The binder covers a surface made of a helix and a neighbouring loop on an HxlR family transcriptional regulator from Eubacteriales. The target helix exposes leucines and a proline, with glutamates toward both ends, while the loop is polar.

Target sequence: MIHIEQETYDCPVEALANLLGKKWIATIICTIKNEKKRFGELEKELDGCTRKMLTQQLDLLMKQEIVLNQKEVNGNSIESHYYLSEKGLTLLPLVEEMIAWGSNNLKCDKSGRY

The starting design, a two-helix minibinder of 85 residues: NSVEFVESLLKRMRRRLLNNMREALERLRRRAERVEAAGGGDAERRLRRIRRDVRETRERYRRAFEYFEELSRRMLRYAAEAASQ

The predicted pose of the binder on its target:
Amino acid sequence: MIHIEQETYDCPVEALANLLGKKWIATIICTIKNEKKRFGELEKELDGCTRKMLTQQLDLLMKQEIVLNQKEVNGNSIESHYYLSEKGLTLLPLVEEMIAWGSNNLKCDKSGRY
Amino acid sequence: NSVEFVESLLKRMRRRLLNNMREALERLRRRAERVEAAGGGDAERRLRRIRRDVRETRERYRRAFEYFEELSRRMLRYAAEAASQ
């Protein structure tokens, strides 16, 4: 049984497709990429993504161990950084291949929306 | 055939993983150059942090490549088994 956002799937392909098809998931992975980013940095880079939505999608990615959270003490404050796990780093090339295929083979409107 | 397709996909994914690592290390190198150029009272502390980040990045990617090699073996085995049916 594979769990995505409290849903269960019998098929790994369906589970992956549903995970990557959720709004902002692929974009978050590509935005983090090789970096360690604070929540506010991600929020700023993801125009149109609400704080609630970003929290929800980061929680989902962390449950799948695709994204990790590291807390660092910086002076008198604790800063929380999000970054890709080793699993997440290997998933990124697959997402990039999907983007390349979609960009080359799917039709979009004049504003670049699919 | 399906084995050839999976091999081609894995080669492209490996190339992207390698390029992602190179890009990450290049960004850290540029950051170090900026700290050196700017100087200042805490430049050495900032450089030590960047050097730690380089070591961490190299180790993260080493583990990612190990994970990818195991993934690759499993995907190729699955493709070969499917082709033999």

All structures and outcomes here are computed predictions, and none has been checked by experiment. Each trial is compared with the working design, the best one so far. Residues belong to the binder unless marked as the target's.

## Trial 1: N20H

N20, in the binder's first helix, makes a backbone hydrogen bond to target N34 in the loop. What does N20H do?

Prediction: The substitution is expected to enhance affinity. Histidine keeps the backbone bond, rests against target K33 and L92, and hydrogen bonds to target E96. Nearby polar contacts rearrange, with E23 and R27 now bonding to target N34. The ring probably helps by reaching the target's loop and helix at once. H20 enters the working design.

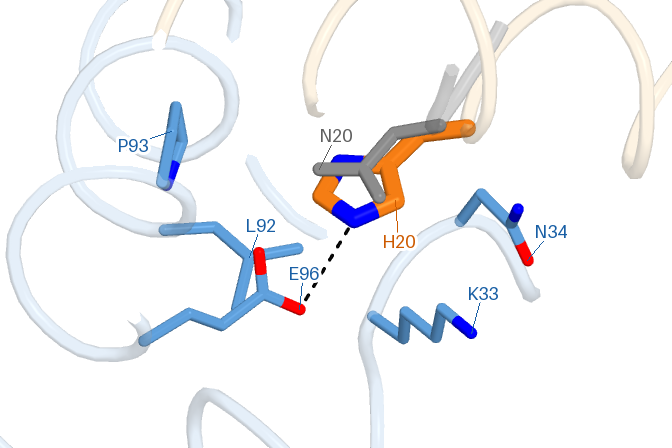
N20H beside target K33, N34, L92 and E96, with the old side chain gray, the new one orange and target residues blue. In every panel, a dashed line is a polar contact in that particular model; some don't hold up in repeat predictions, and the text doesn't count them.

## Trial 2: K11R, Y61F, Y67L

In the second helix, Y61 lies against target L89 and Y67 against target T90. K11, in the first, has no lasting contact. How do K11R, Y61F and Y67L fare together?

Prediction: They are predicted to strengthen binding. F61 stays on target L89, L67 meets target E86 and T90, and R11 remains free. H20 also engages target N34 more fully. Side chains without hydroxyls may suit this partly nonpolar patch, though no single substitution can be credited. All three are carried forward.

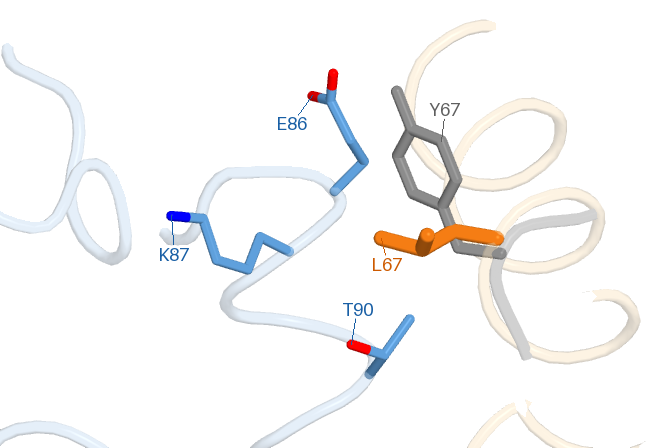
Y67L with target E86, K87 and T90.

## Trial 3: E23A, R49K, E56R

E23, in the first helix, hydrogen bonds to target N34. In the second, E56 grazes target K36 and Q70, and R49 has no regular partner. What follows from E23A, R49K and E56R?

Prediction: This set is expected to reduce affinity sharply and is dropped. A23 hardly reaches target N34, and neither K49 nor R56 holds a contact. The lost hydrogen bond may matter, as may a positive charge placed near target K36.

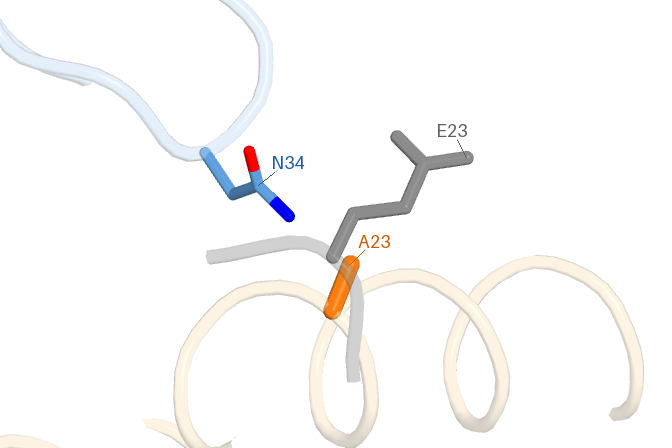
E23A with target N34.

## Trial 4: E69D, M75A

E69 and M75 sit in the second helix without engaging the target. Do E69D and M75A matter?

Prediction: Modelled affinity stays about the same, and the working design is unchanged. Both new side chains also lie outside the interface. R16 loses a salt bridge to target E96, which suggests that this particular bridge is dispensable.

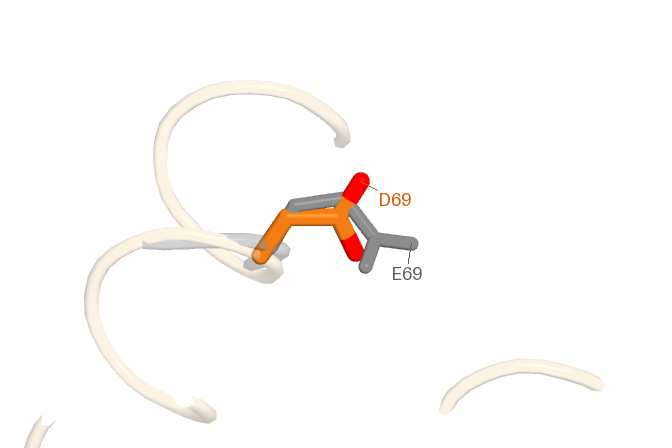
E69D, with no target residue near enough to draw.

## Trial 5: S8G

S8, early in the first helix, makes no consistent target contact. What is the effect of S8G?

Prediction: Binding is predicted to be essentially unchanged, and the substitution is not kept. G8 has no partner either. Glycine can destabilize a helix, but no such cost is evident here.

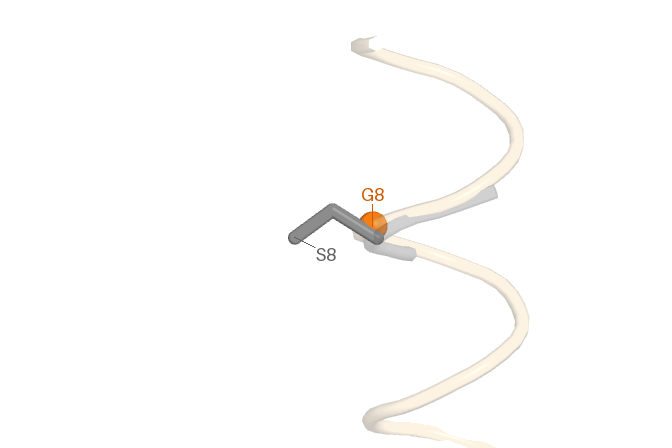
S8G, with no target residue within drawing range.

## Trial 6: A64K

A64, in the second helix, sits against target E86 and L89. How does A64K, a positive charge beside that glutamate, affect binding?

Prediction: It is predicted to weaken binding greatly, so A64 stays. The variant has no reliable placement on the target, leaving its contacts unknown. The likely problem is a space too tight for lysine, whatever its charge might offer.

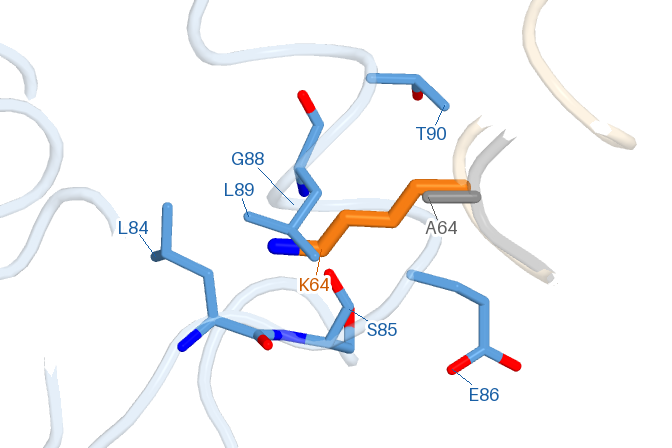
A64K, overlaid on the earlier design's pose, with target L84, E86, L89 and T90.

## Trial 7: F68Y

F68, in the second helix, only brushes target T90. What comes of adding a hydroxyl through F68Y?

Prediction: The change is expected to reduce affinity, and F68 is retained. Tyrosine brushes target T90 just as lightly, so the contacts do not explain the loss.

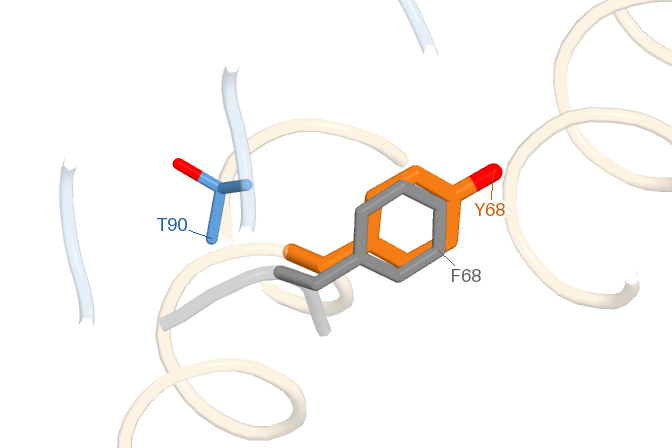
F68Y with target T90.

## Trial 8: H20N, F61Y, L67Y

H20 touches target K33, N34, L92 and E96, F61 meets target L89, and L67 meets target E86 and T90. What if H20N, F61Y and L67Y restore the starting residues?

Prediction: Much weaker binding is predicted, and the working design stands. N20 keeps only its backbone bond to target N34, and E23 and R27 lose their bonds to that residue. Both tyrosines still contact the target helix. This points toward position 20, although the trial does not isolate it.

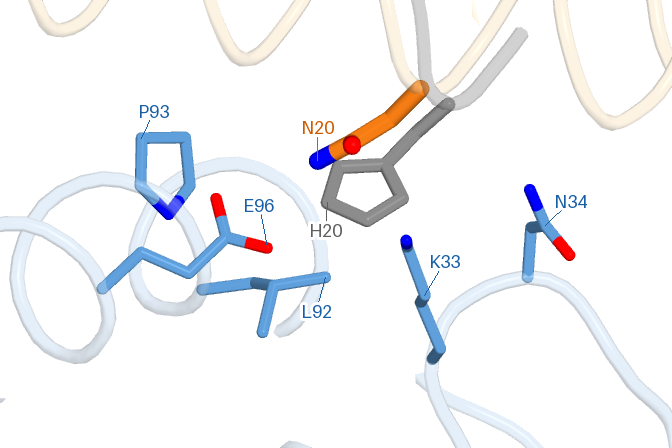
H20N with target K33, N34, L92, P93 and E96.

## Trial 9: R16E, F61Y, L71N

R16, in the first helix, lies across target P93 and forms salt bridges with target E96 and E97. In the second, F61 contacts target L89 and L71 skims target T90. What do R16E, F61Y and L71N do?

Prediction: Together they are expected to reduce affinity, and the set is discarded. E16 puts a negative charge close to both target glutamates, while Y61 and N71 touch what their predecessors did. Repulsion is a plausible cause, though the other substitutions may contribute.

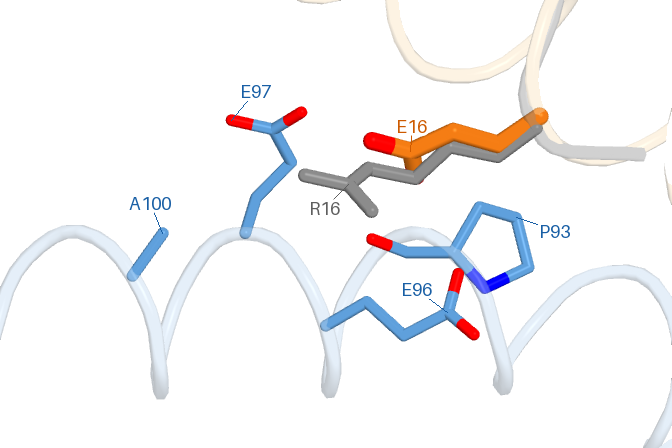
R16E with target P93, E96, E97 and A100.

## Trial 10: M13A, E56H, F61E

M13, in the first helix, covers target P93 and L94. F61 rests on target L89, and E56 is at the fringe near target K36 and Q70. How does the design respond to M13A, E56H and F61E?

Prediction: The combination is predicted to weaken binding severely and is not adopted. A13 reaches only target P93, E61 leaves target L89 to hydrogen bond with target N34, and H56 finds no partner. The new polar contact probably cannot repay the nonpolar packing lost on two target leucines.

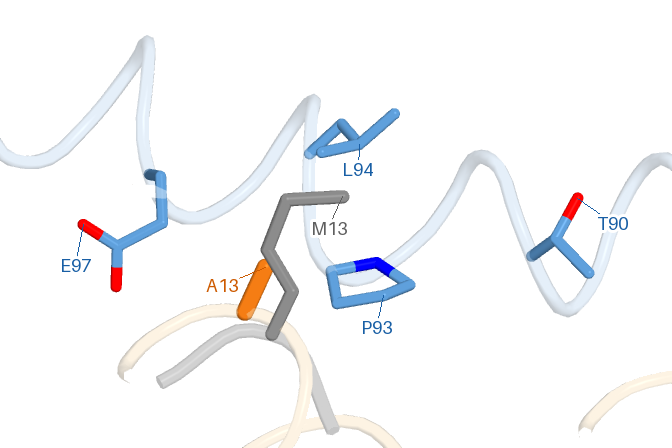
M13A with target T90, P93, L94 and E97.

## Trial 11: H20N

H20 spans the target's loop and helix, hydrogen bonding to target N34 and E96. What happens with H20N alone?

Prediction: A large drop in affinity is expected, so H20 stays. Asparagine retains just the backbone bond to target N34. E23 and R27 give up hydrogen bonds to that residue and form salt bridges with target K33 and E35, respectively. This isolates the value of histidine, which seems to lie both in its own contacts and in how its neighbours settle around the loop.

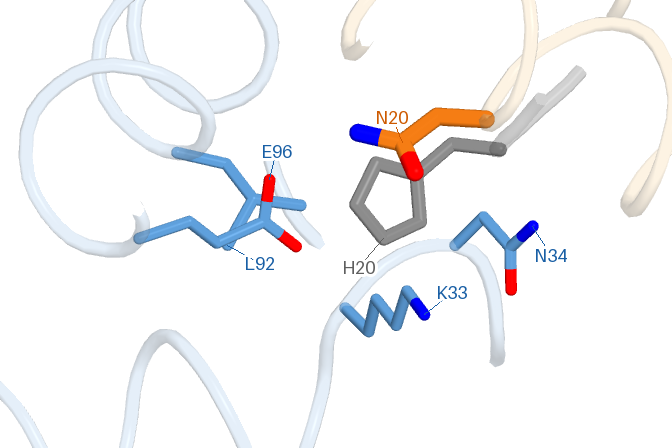
H20N with target K33, N34, L92 and E96.

## Trial 12: R12E, R16K

R12 and R16, a helical turn apart, both form salt bridges with target E97, and R16 also reaches target P93 and E96. What results when R12E reverses one charge and R16K preserves the other?

Prediction: The pair is predicted to weaken binding drastically, and both arginines are kept. No dependable bound arrangement emerges. E12 would presumably repel target E97, and lysine may not reproduce arginine's broad contacts, but the two effects cannot be separated.

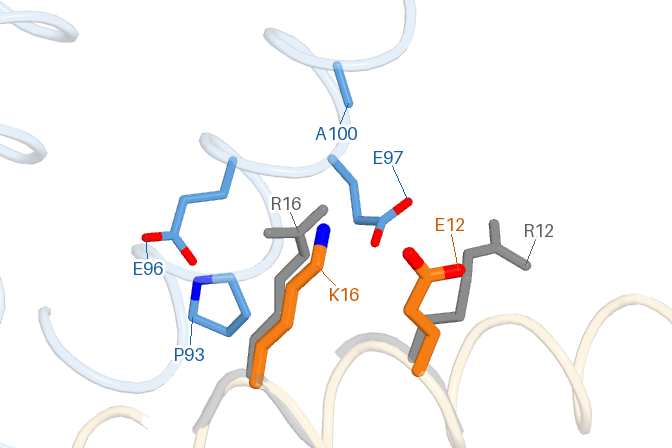
R12E and R16K, overlaid on the earlier design's pose, with target P93, E96, E97 and A100.

## Trial 13: L17V, L67K

L17, in the first helix, contacts target L89, while L67 lies on target E86 and T90. How do L17V and L67K change things?

Prediction: Lower affinity is expected, and both leucines remain. V17 touches target P93 instead of L89, and K67 keeps target E86 but loses T90. Lysine gains no salt bridge with the glutamate, so poorer packing on the target helix may go uncompensated.

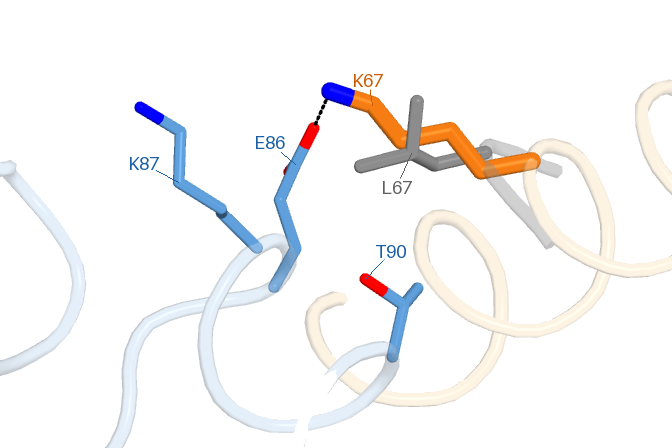
L67K with target E86, K87 and T90.

## Trial 14: R27Y, A64L, F68Y

R27, in the first helix, hydrogen bonds to target N34 and leans on target E35. A64 abuts target E86 and L89, and F68 just reaches target T90. What is the result of R27Y, A64L and F68Y?

Prediction: These substitutions are predicted to weaken binding greatly and are set aside. The binder's position becomes too uncertain to assign contacts. Crowding at position 64 would agree with A64K, but F68Y is unfavorable alone, and removing R27 may add to the cost.

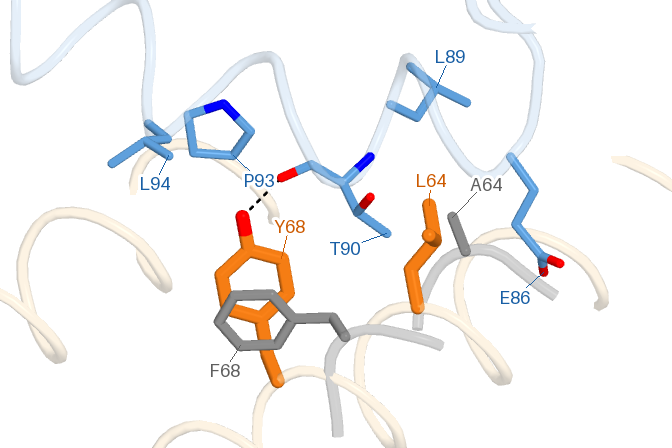
A64L and F68Y with target E86, L89, T90 and P93.

## Trial 15: R27M

R27 hydrogen bonds to both the backbone and side chain of target N34 and lies along target E35. What does R27M, with a long but uncharged side chain, do?

Prediction: It is expected to reduce affinity, so R27 stays. Methionine still lies along target E35 but makes neither hydrogen bond, and H20 loses some of its hold on target K33 and N34. Arginine's polar tip appears to supply something that length alone cannot.

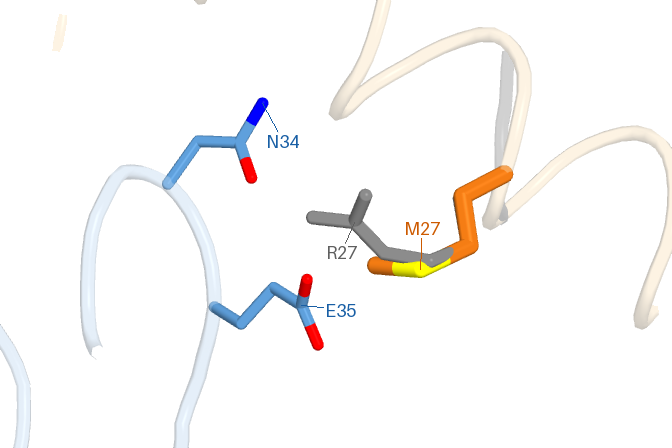
R27M with target N34 and E35.

## Trial 16: A24R, E56L

A24, in the first helix, sits against target N34, and E56 has only glancing contact with target K36 and Q70. What about A24R with E56L?

Prediction: Binding is predicted to be far weaker, and neither is kept. R24 still touches target N34 and adds a salt bridge to target E35, while L56 is unengaged. H20, however, loses packing and a hydrogen bond with target N34. The bulky arginine may disturb that fit, though E56L could share responsibility.

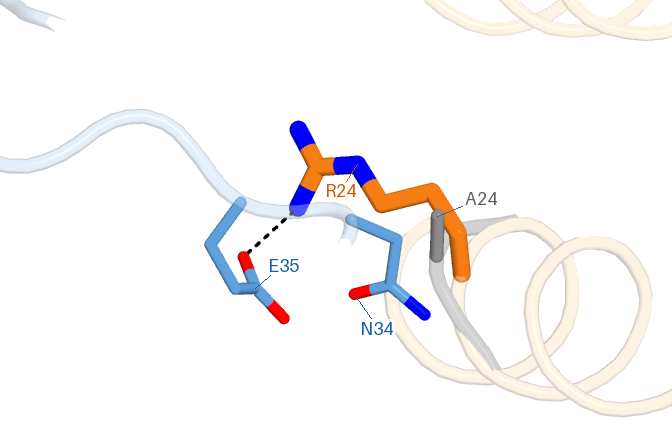
A24R with target N34 and E35.

## Trial 17: M13H, R27S, R63S

M13 covers target P93 and L94, R27 holds target N34 and E35, and R63, in the second helix, forms a salt bridge with target E86. How do M13H, R27S and R63S fare?

Prediction: They are expected to reduce affinity steeply, leaving the working design as it is. H13 keeps methionine's partners and adds a hydrogen bond to the backbone of target T90. But S27 loses the loop, and S63 touches target E86 without a salt bridge. L9 and R12 also stop packing against target E97. These losses likely outweigh the new bond.

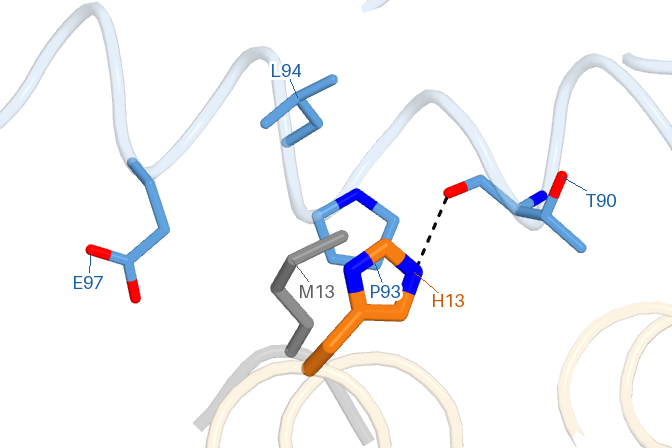
M13H with target T90, P93, L94 and E97.

## Trial 18: R16Y, E56N

R16 combines packing over target P93 with salt bridges to target E96 and E97, while E56 lightly touches target K36 and Q70. What do R16Y and E56N bring?

Prediction: The pair is predicted to weaken binding markedly and is dropped. Y16 covers the same residues and hydrogen bonds to target E97, but cannot form salt bridges. N56 makes no lasting contact. As with R16E, losing positive charge beside the target's glutamates is a reasonable explanation, although the size of the drop may also reflect E56N.

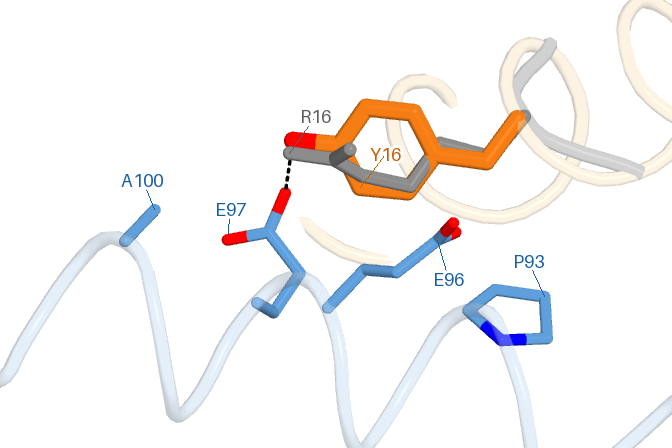
R16Y with target P93, E96, E97 and A100.

## Trial 19: V54L, L71N

In the second helix, V54 has no regular target contact and L71 only skims target T90. What is the effect of V54L and L71N?

Prediction: The pair is expected to enhance affinity, and both join the working design. L54 remains off the interface and N71 still only skims target T90, so their contacts do not account for the gain, and neither can be credited alone.

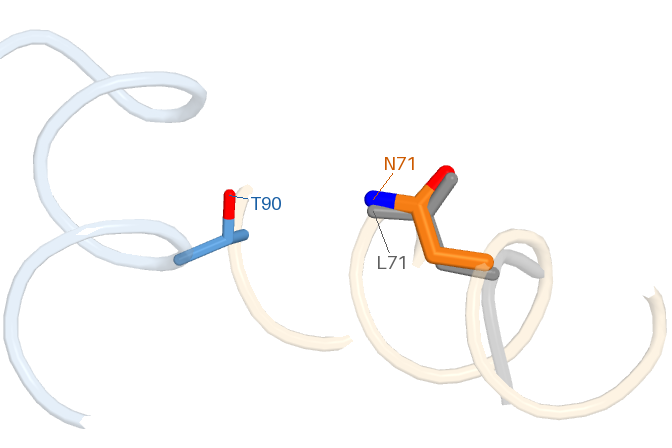
L71N with target T90.

## What the predictions favor

The best design overall carries K11R, N20H, V54L, Y61F, Y67L and L71N. It is predicted to bind much more strongly than the starting design, with a confidently modelled interface.

Final sequence: NSVEFVESLLRRMRRRLLNHMREALERLRRRAERVEAAGGGDAERRLRRIRRDLRETRERFRRAFELFEENSRRMLRYAAEAASQ

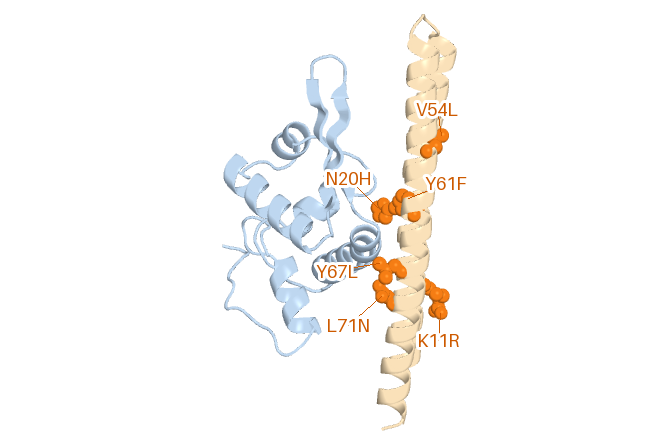
The final complex, with the target pale blue, the binder pale orange and side chains that differ from the start as orange spheres.

At the target's loop, the predictions favor hydrogen bonding around target N34. Histidine at position 20, which also reaches target L92 and E96, and arginine at 27 are each supported by single substitutions. Glutamate at 23 and a small residue at 24 complete the group, on evidence from combined changes.

Along the target's helix, they favor a nonpolar centre flanked by positive charge. M13 covers target P93 and L94, L17 and F61 meet target L89, and L67 meets target T90, while a small alanine at 64 fits against target E86 and L89. At one end, R12 and R16 pair with target E97, and at the other, R63 pairs with target E86.

The predictions argue against bulk at 64, asparagine at 20, methionine at 27 and tyrosine at 68. Less directly, they disfavor losing positive charge at 12 or 16 and shortening or charging the nonpolar residues. E56 also deserves caution, since every variant that replaces it is predicted to bind far more weakly, though always alongside other substitutions.